# A helical minibinder against an AraC-type protein

The target is an AraC-type DNA-binding protein from *Asanoa hainanensis*: MESADQYSPDDAKGLAQVLVDLVVSVLAQFDAASDAQHRLLHLKALDFIENHLTDPGLTPEGVAAAQSVSLRYLQMLFREQGWTIAGLIRQRRLERCRRELCEDTFRRRSVAAIGARWGFGDAAAFSRAFKRAFGTPPGEYRQRHATR

The starting binder has 69 residues: MHHLERYAEILEDALESVREVLDRVERRRRHHHHHHHHHHRDEEEIRILRMLLMMLETQIKFLEELERA

Modelled complex:
């Protein structure tokens, strides 16, 4: 059993992605698998979104194209979980901004720069969206957590 | 590194999905009339689904070990 040094976290991630793709492809041939196929496709789309959040070109159309399905079909699956695709992208980006606002590593970056890193090009719009999501503006959020 | 936890979760959901399909195919096999052609197809599908389960379980354990390292 001598394989530990040849296996990196990136190799494990790649193998997990290939395995999920294989499962999706196989289940597509099974009549009994309709609900399972929908759930796995939704999970694959979520994974794609997480890996591309910093890309300002990330769109619902791009997510659907990456999954080789129509946008209408993928949006139907997301709505079953209570989300639009665009709404989920926005929410996940805001959560990443919130996390970075609290990290010492990003202390020197302006609030606007953190928003821009996660795809919010308009600082005023970012601030309003952040406040709507978390209850306080991002500058105040960082200040409160830095003093605690 | 926190991506490995999320991939383990995705694989766990895939595992559960495959188990659900396997249950449905096994129930179908039990309700099939005594036609040999249906039993052959059902057995092939069950074999495939069990192979997928084993691959998923193995990869999940491997990811969990990497996460500890």
């Amino acid at each position: 059993m001598e394989s530990a040094d040849q296996y990196s976290p990136d190799d494990a991630k790649g193998l997990a992605q290939v395995l999920v793709d294989l499962v999706v492809s196989v289940l597509a041939q099974f009549d009994a698998a309709s609900d399972a196929q929908h759930r796995l496709l939704h999970l694959k789309a979520l994974d794609f979104i997480e890996n591309h959040l910093t890309d300002p070109g990330l769109t619902p159309e791009g997510v659907a194209a990456a999954q080789s399905v129509s946008l209408r079909y993928l949006q139907m699956l997301f709505r079953e979980q209570g989300w639009t695709i665009a709404g989920l992208i926005r929410q996940r980006r805001l959560e990443r901004c919130r996390r970075e606002l609290c990290e010492d590593t990003f202390r020197r970056r302006s609030v606007a720069a953190i928003g821009a890193r996660w795809g919010f090009g308009d600082a005023a719009a970012f601030s309003r969206a952040f406040k709507r999501a978390f209850g306080t503006p991002p500058g105040e959020y960082r200040q409160r957590h830095a003093t605690r | 590194m926190h991506h490995l936890e999320r991939y383990a979760e995705i694989l766990e959901d895939a595992l559960e999905s495959v188990r659900e399909v396997l249950d449905r195919v096994e129930r179908r096999r039990r309700h099939h009339h005594h036609h040999h052609h249906h039993h052959h197809r059902d057995e092939e599908e069950i074999r495939i689904l069990r192979m997928l389960l084993m691959m998923l379980e193995t990869q999940i354990k491997f990811l969990e070990e990497l996460e500890r390292a």

The site centers on a largely nonpolar surface formed by target A12, A16, L19, V20, V23, V26, F30, L40 and L43, bordered by charged residues such as R39 and D47. The binder lays two helices across it, with an N-terminal loop alongside. All structures and binding effects described here come from computation, not experiment.

## 1. L52M and L63Q

In the binder's second helix, L52 rests on target V26 and L63 on target A12. Predicted binding falls after these mutations, and no reliable pose emerges. Burying a polar glutamine may be costly, but the flexible methionine could also contribute. The starting design remains the running best.

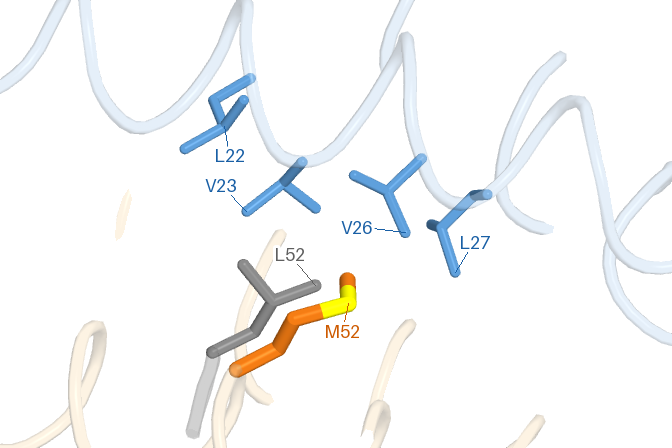
L52M near target L22, V23, V26 and L27, with the old side chain gray, the new one orange and target residues blue. Only one of the repeated predictions is pictured each time, with dashes for its possible hydrogen bonds; only those that persist from model to model count as bonds in the text.

## 2. I10L

Binder I10, in the first helix, lies against target D47. When I10L is modeled, the complex is essentially unaffected. Leucine reaches target V20 and L43, while binder Y7 loses hydrogen bonds to target D47 and N51. Gain and loss may cancel, and the mutation is not kept.

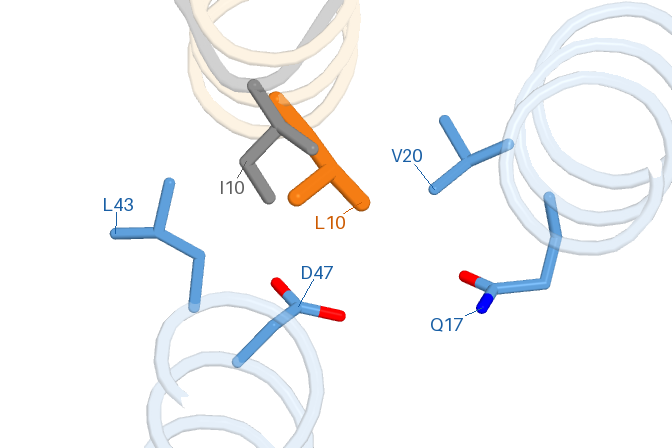
I10L beside target Q17, V20, L43 and D47.

## 3. R24V

First-helix R24 touches target A32 and hydrogen-bonds to its backbone. With R24V in place, the binder is predicted to match the running best. Valine finds no lasting contact, suggesting that the arginine's interactions are dispensable. The variant is set aside.

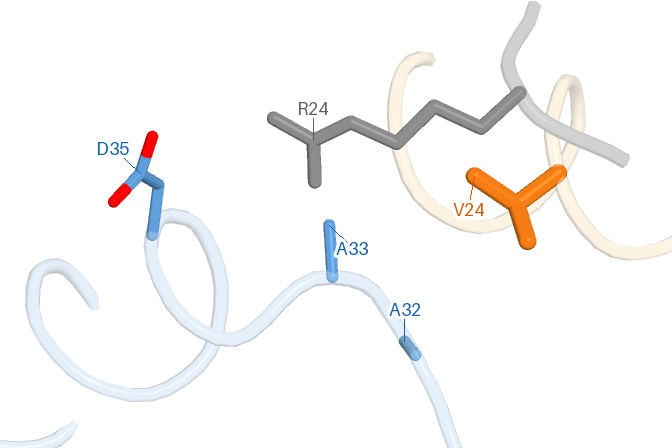
R24V near target A32, A33 and D35.

## 4. L11R and E45D

First-helix L11 sits on target A16, and second-helix E45 on target F30. With both mutations, computed binding comes out weaker than for the running best, so neither is kept. The pose is uncertain. Arginine plausibly brings charge into a nonpolar patch, though the shorter aspartate may also lose touch with F30.

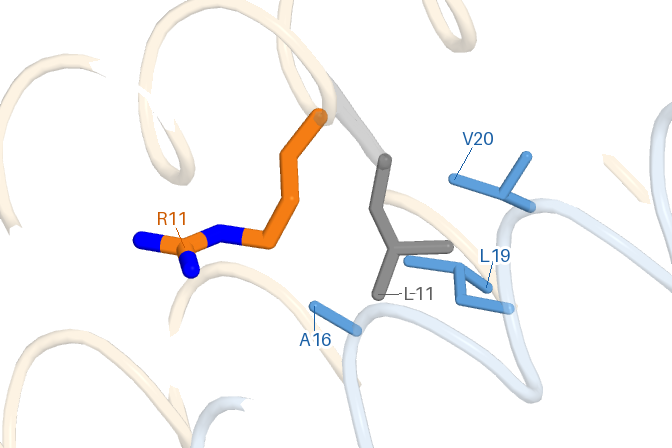
L11R beside target A16, L19 and V20.

## 5. R6H and L56P

Binder loop residue R6 forms a salt bridge with target D47, while second-helix L56 covers target L19 and V23. Against the running best, the prediction is far worse, and the variant is dropped. No dependable pose is found. Proline, lacking a backbone NH, probably disrupts the helix, and mostly neutral histidine is a poor salt-bridge partner.

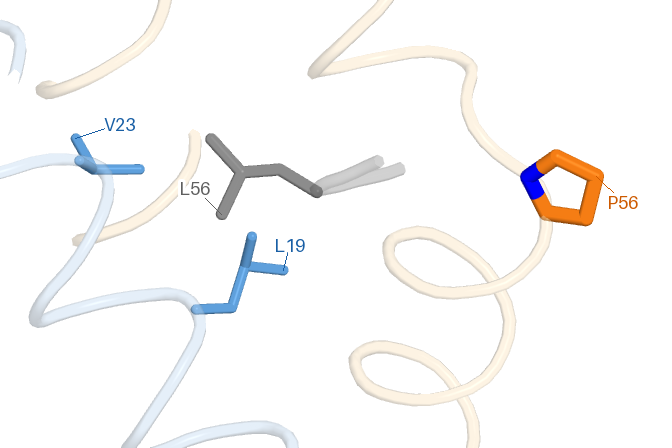
L56P, laid onto the earlier design's pose, with target L19 and V23.

## 6. F62E and L63I

Late in the second helix, F62 contacts target Y7 and A12, and L63 also meets A12. Predicted binding is about unchanged after these mutations, which are not kept. Glutamate still touches target Y7, while isoleucine only grazes A12 and A16. Binder L66 settles onto target Y7, perhaps compensating.

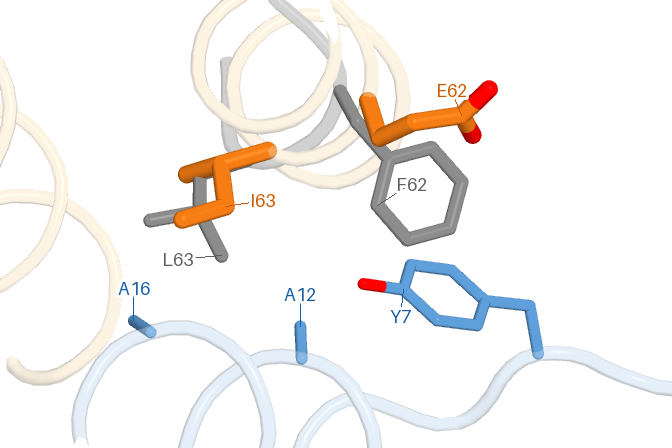
F62E and L63I near target Y7, A12 and A16.

## 7. L11I, L56Q and L63F

These binder leucines contact one target helix: L11 at A16, L56 at L19 and V23, and L63 at A12. When the variant is modeled, the complex is destabilized, and the leucines stay. With no clear pose, the cause is open: glutamine may suit the nonpolar surface poorly, or the other replacements may have unsuitable shapes.

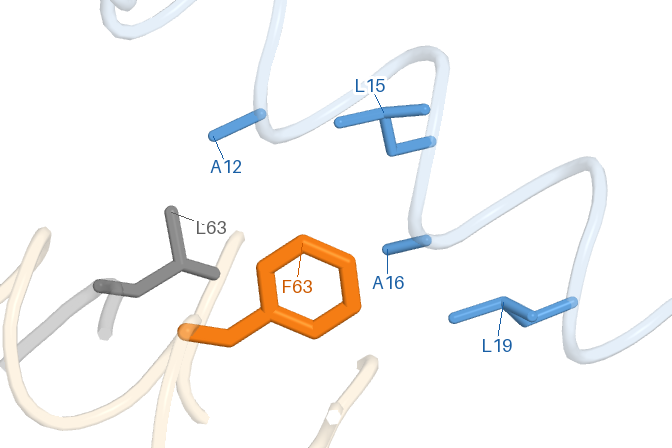
L63F beside target A12, L15, A16 and L19.

## 8. L11W and M55D

From separate binder helices, L11 meets target A16 and M55 meets target L19. With these mutations in place, the binder is predicted to fall far short of the running best, which stands. It cannot be placed reliably. Tryptophan may be too bulky, and aspartate would have to shed water to face a leucine.

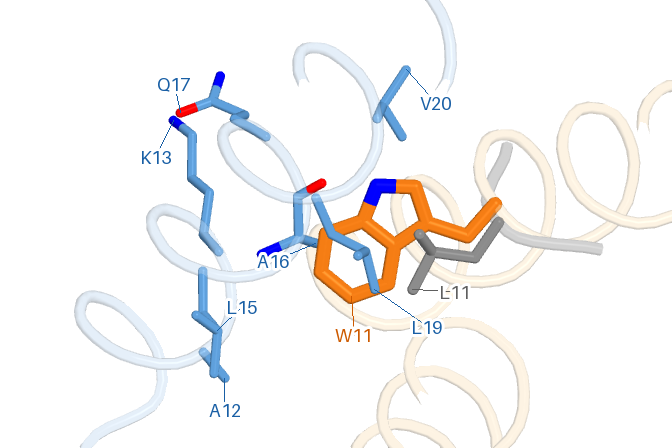
L11W, laid onto the earlier design's pose, with target residues including A16, L19 and V20.

## 9. F62L

Binder F62, against target Y7 and A12, now changes alone. With leucine, computed binding comes out about equal to the running best, and phenylalanine stays. Leucine retains the contact with target Y7, joined by binder L66, so an aromatic ring seems unnecessary.

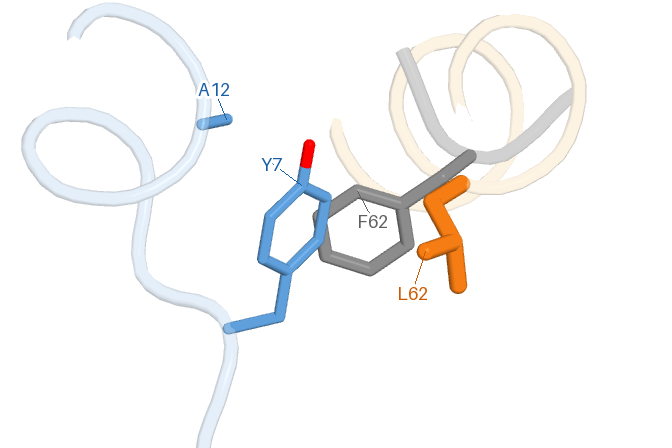
F62L near target Y7 and A12.

## 10. F62G

This mutation removes the binder side chain that touches target Y7 and A12. Against the running best, the prediction is roughly equivalent, and the variant is not adopted. Glycine makes no persistent contact, but binder L66 again engages target Y7. Position 62 apparently contributes little that its neighbor cannot replace.

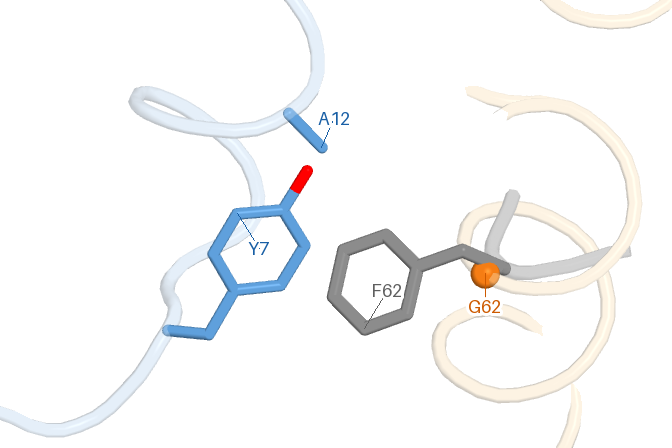
F62G near target Y7 and A12.

## 11. D13S, V25P and L66D

In the first helix, D13 touches target L43 and V25 has no stable target contact; second-helix L66 brushes target Y7, S8 and A12. Predicted binding is reduced after these mutations, and all are discarded. The pose is unresolved. Proline could distort the helix without touching the target, although its effect is not isolated.

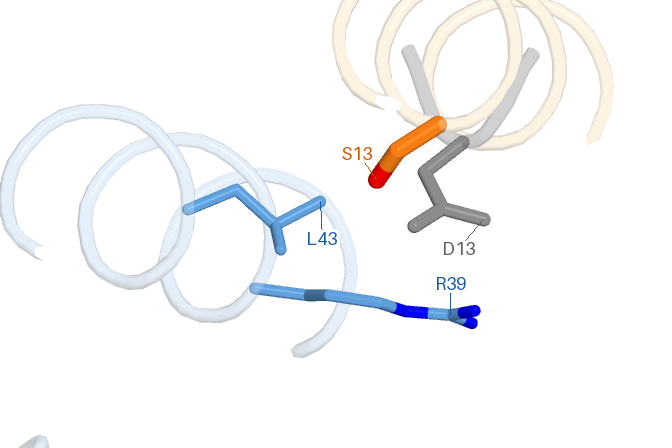
D13S beside target R39 and L43.

## 12. I10K, M55W and F62Y

Binder I10 contacts target D47, M55 contacts L19, and F62 contacts Y7 and A12. Modeling these mutations together destabilizes the complex, and none is kept. No trustworthy pose results. Given the tolerance of position 62, lysine's charge or tryptophan's bulk seems the likelier cause.

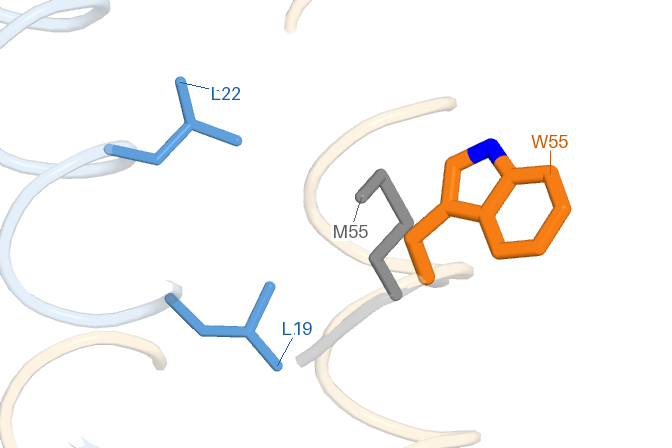
M55W beside target L19 and L22.

## 13. A14T

Binder A14, in the first helix, only just reaches target L40. With A14T in place, the binder is predicted to outbind the running best by a wide margin, and it takes over that role.

Threonine nestles against target V23 and L40. Binder I10 gains target L43 and binder L66 gains target Y7, though some contacts fade, including binder R24's hydrogen bond to the target backbone. The small branched side chain probably fills space that alanine leaves empty between two target helices.

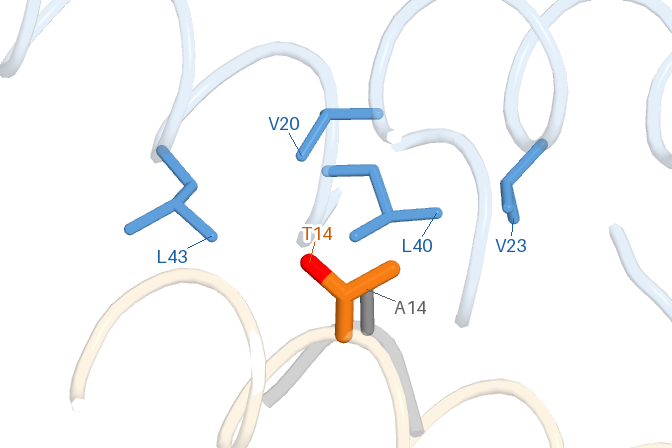
A14T among target V20, V23, L40 and L43.

## 14. D13E and S17I

In the first helix of the A14T design, D13 skims target L43 and S17 touches target L40. With both mutations, computed binding comes out stronger than for the running best, and both are carried forward.

Glutamate now rests on L43, while isoleucine spans target A36, R39 and L40. The added carbon atoms likely bury more nonpolar surface, but neither mutation can be credited alone.

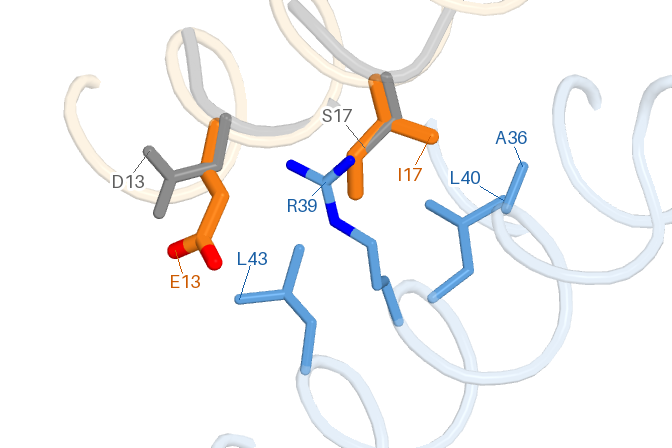
S17I and D13E beside target A36, R39, L40 and L43.

## 15. L4E, R41E and L66F

Binder loop residue L4 grazes target A12; in the second helix, R41 has no regular target partner and L66 leans on target Y7. Against the running best, the prediction is far worse, and the variant is dropped. None of the new side chains holds a target contact. Losing the Y7 contact or adding negative charge may matter, but the contacts hardly explain so large a decline.

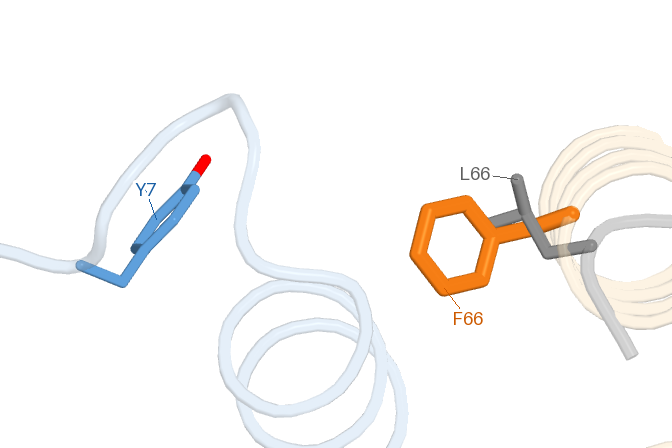
L66F near target Y7.

## 16. T14Y

Binder T14 sits against target V23 and L40. Predicted binding drops sharply after T14Y, so threonine stays. Tyrosine touches target V20, L40 and L43, but hydrogen bonds from binder R6 to target N51 and from binder Y7 to target D47 disappear. The ring probably overfills the space and displaces the start of the helix.

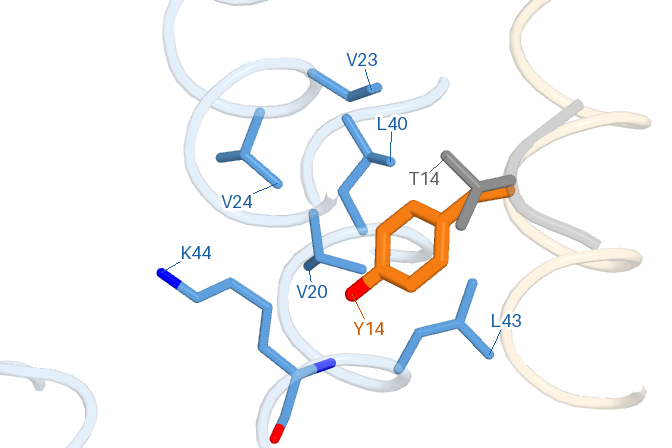
T14Y among target residues including V20, V23, L40 and L43.

## 17. L4I, Y7P and I10L

Binder L4 lightly touches target A12. Early in the first helix, binder Y7 contacts target K13, A16 and D47 and hydrogen-bonds to D47 and N51, while binder I10 meets target L43 and D47. When these mutations are modeled, the complex is stabilized, and all three are kept.

Isoleucine reaches target L43, proline sits on A12 and K13, and leucine spans A16, V20, L43 and D47. In the binder loop, H3 meets target R92, E5 approaches the like-charged target E50, and R6 loses its salt bridge and hydrogen bond. Broader nonpolar packing may outweigh these costs, and proline is generally well tolerated at a helix's start. The individual contributions remain unknown.

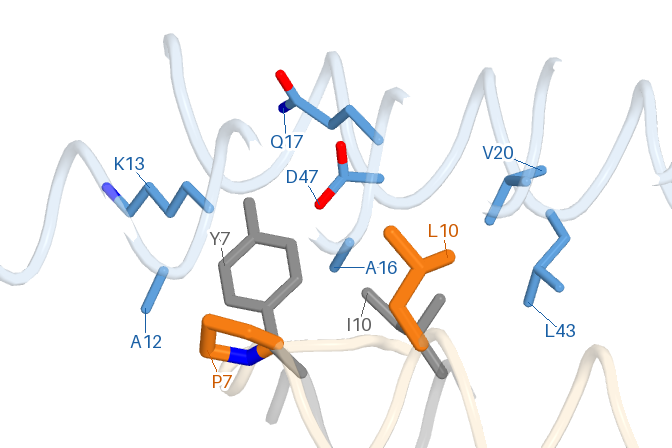
Y7P and I10L with target residues including A12, K13, A16, V20, L43 and D47.

## What the target asks of a binder

The overall best design carries L4I, Y7P, I10L, D13E, A14T and S17I, and is predicted to bind far better than the start: MHHIERPAELLEETLEIVREVLDRVERRRRHHHHHHHHHHRDEEEIRILRMLLMMLETQIKFLEELERA

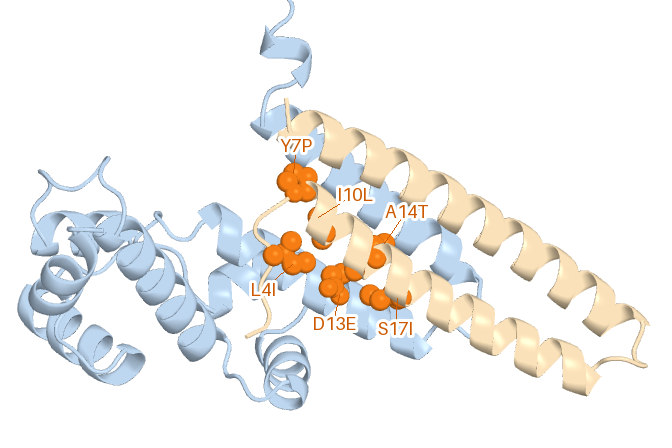
The whole final complex, with the target pale blue, the binder pale orange and side chains that differ from the start as orange spheres.

The predictions favor a first helix closely fitted to target V20, V23, L40 and L43. The clearest evidence is at binder position 14, where threonine far surpasses both smaller alanine and larger tyrosine. Binder E13 and I17 are favored as a pair, and I4, P7 and L10 as a group.

They also favor retaining medium-sized nonpolar side chains at binder 11, 52, 55 and 56, along target A16 to V26, although these change only in combinations. At the rim, binder E5 forms salt bridges with target R92 and R99, E20 with target R39, and R24 with target D35. Binder positions 24 and 62 nevertheless tolerate substitution in the starting design.

The modeled setbacks argue against a bulky ring at binder 14 and, less directly, against charged, polar or oversized replacements at those nonpolar positions and proline in the body of either helix.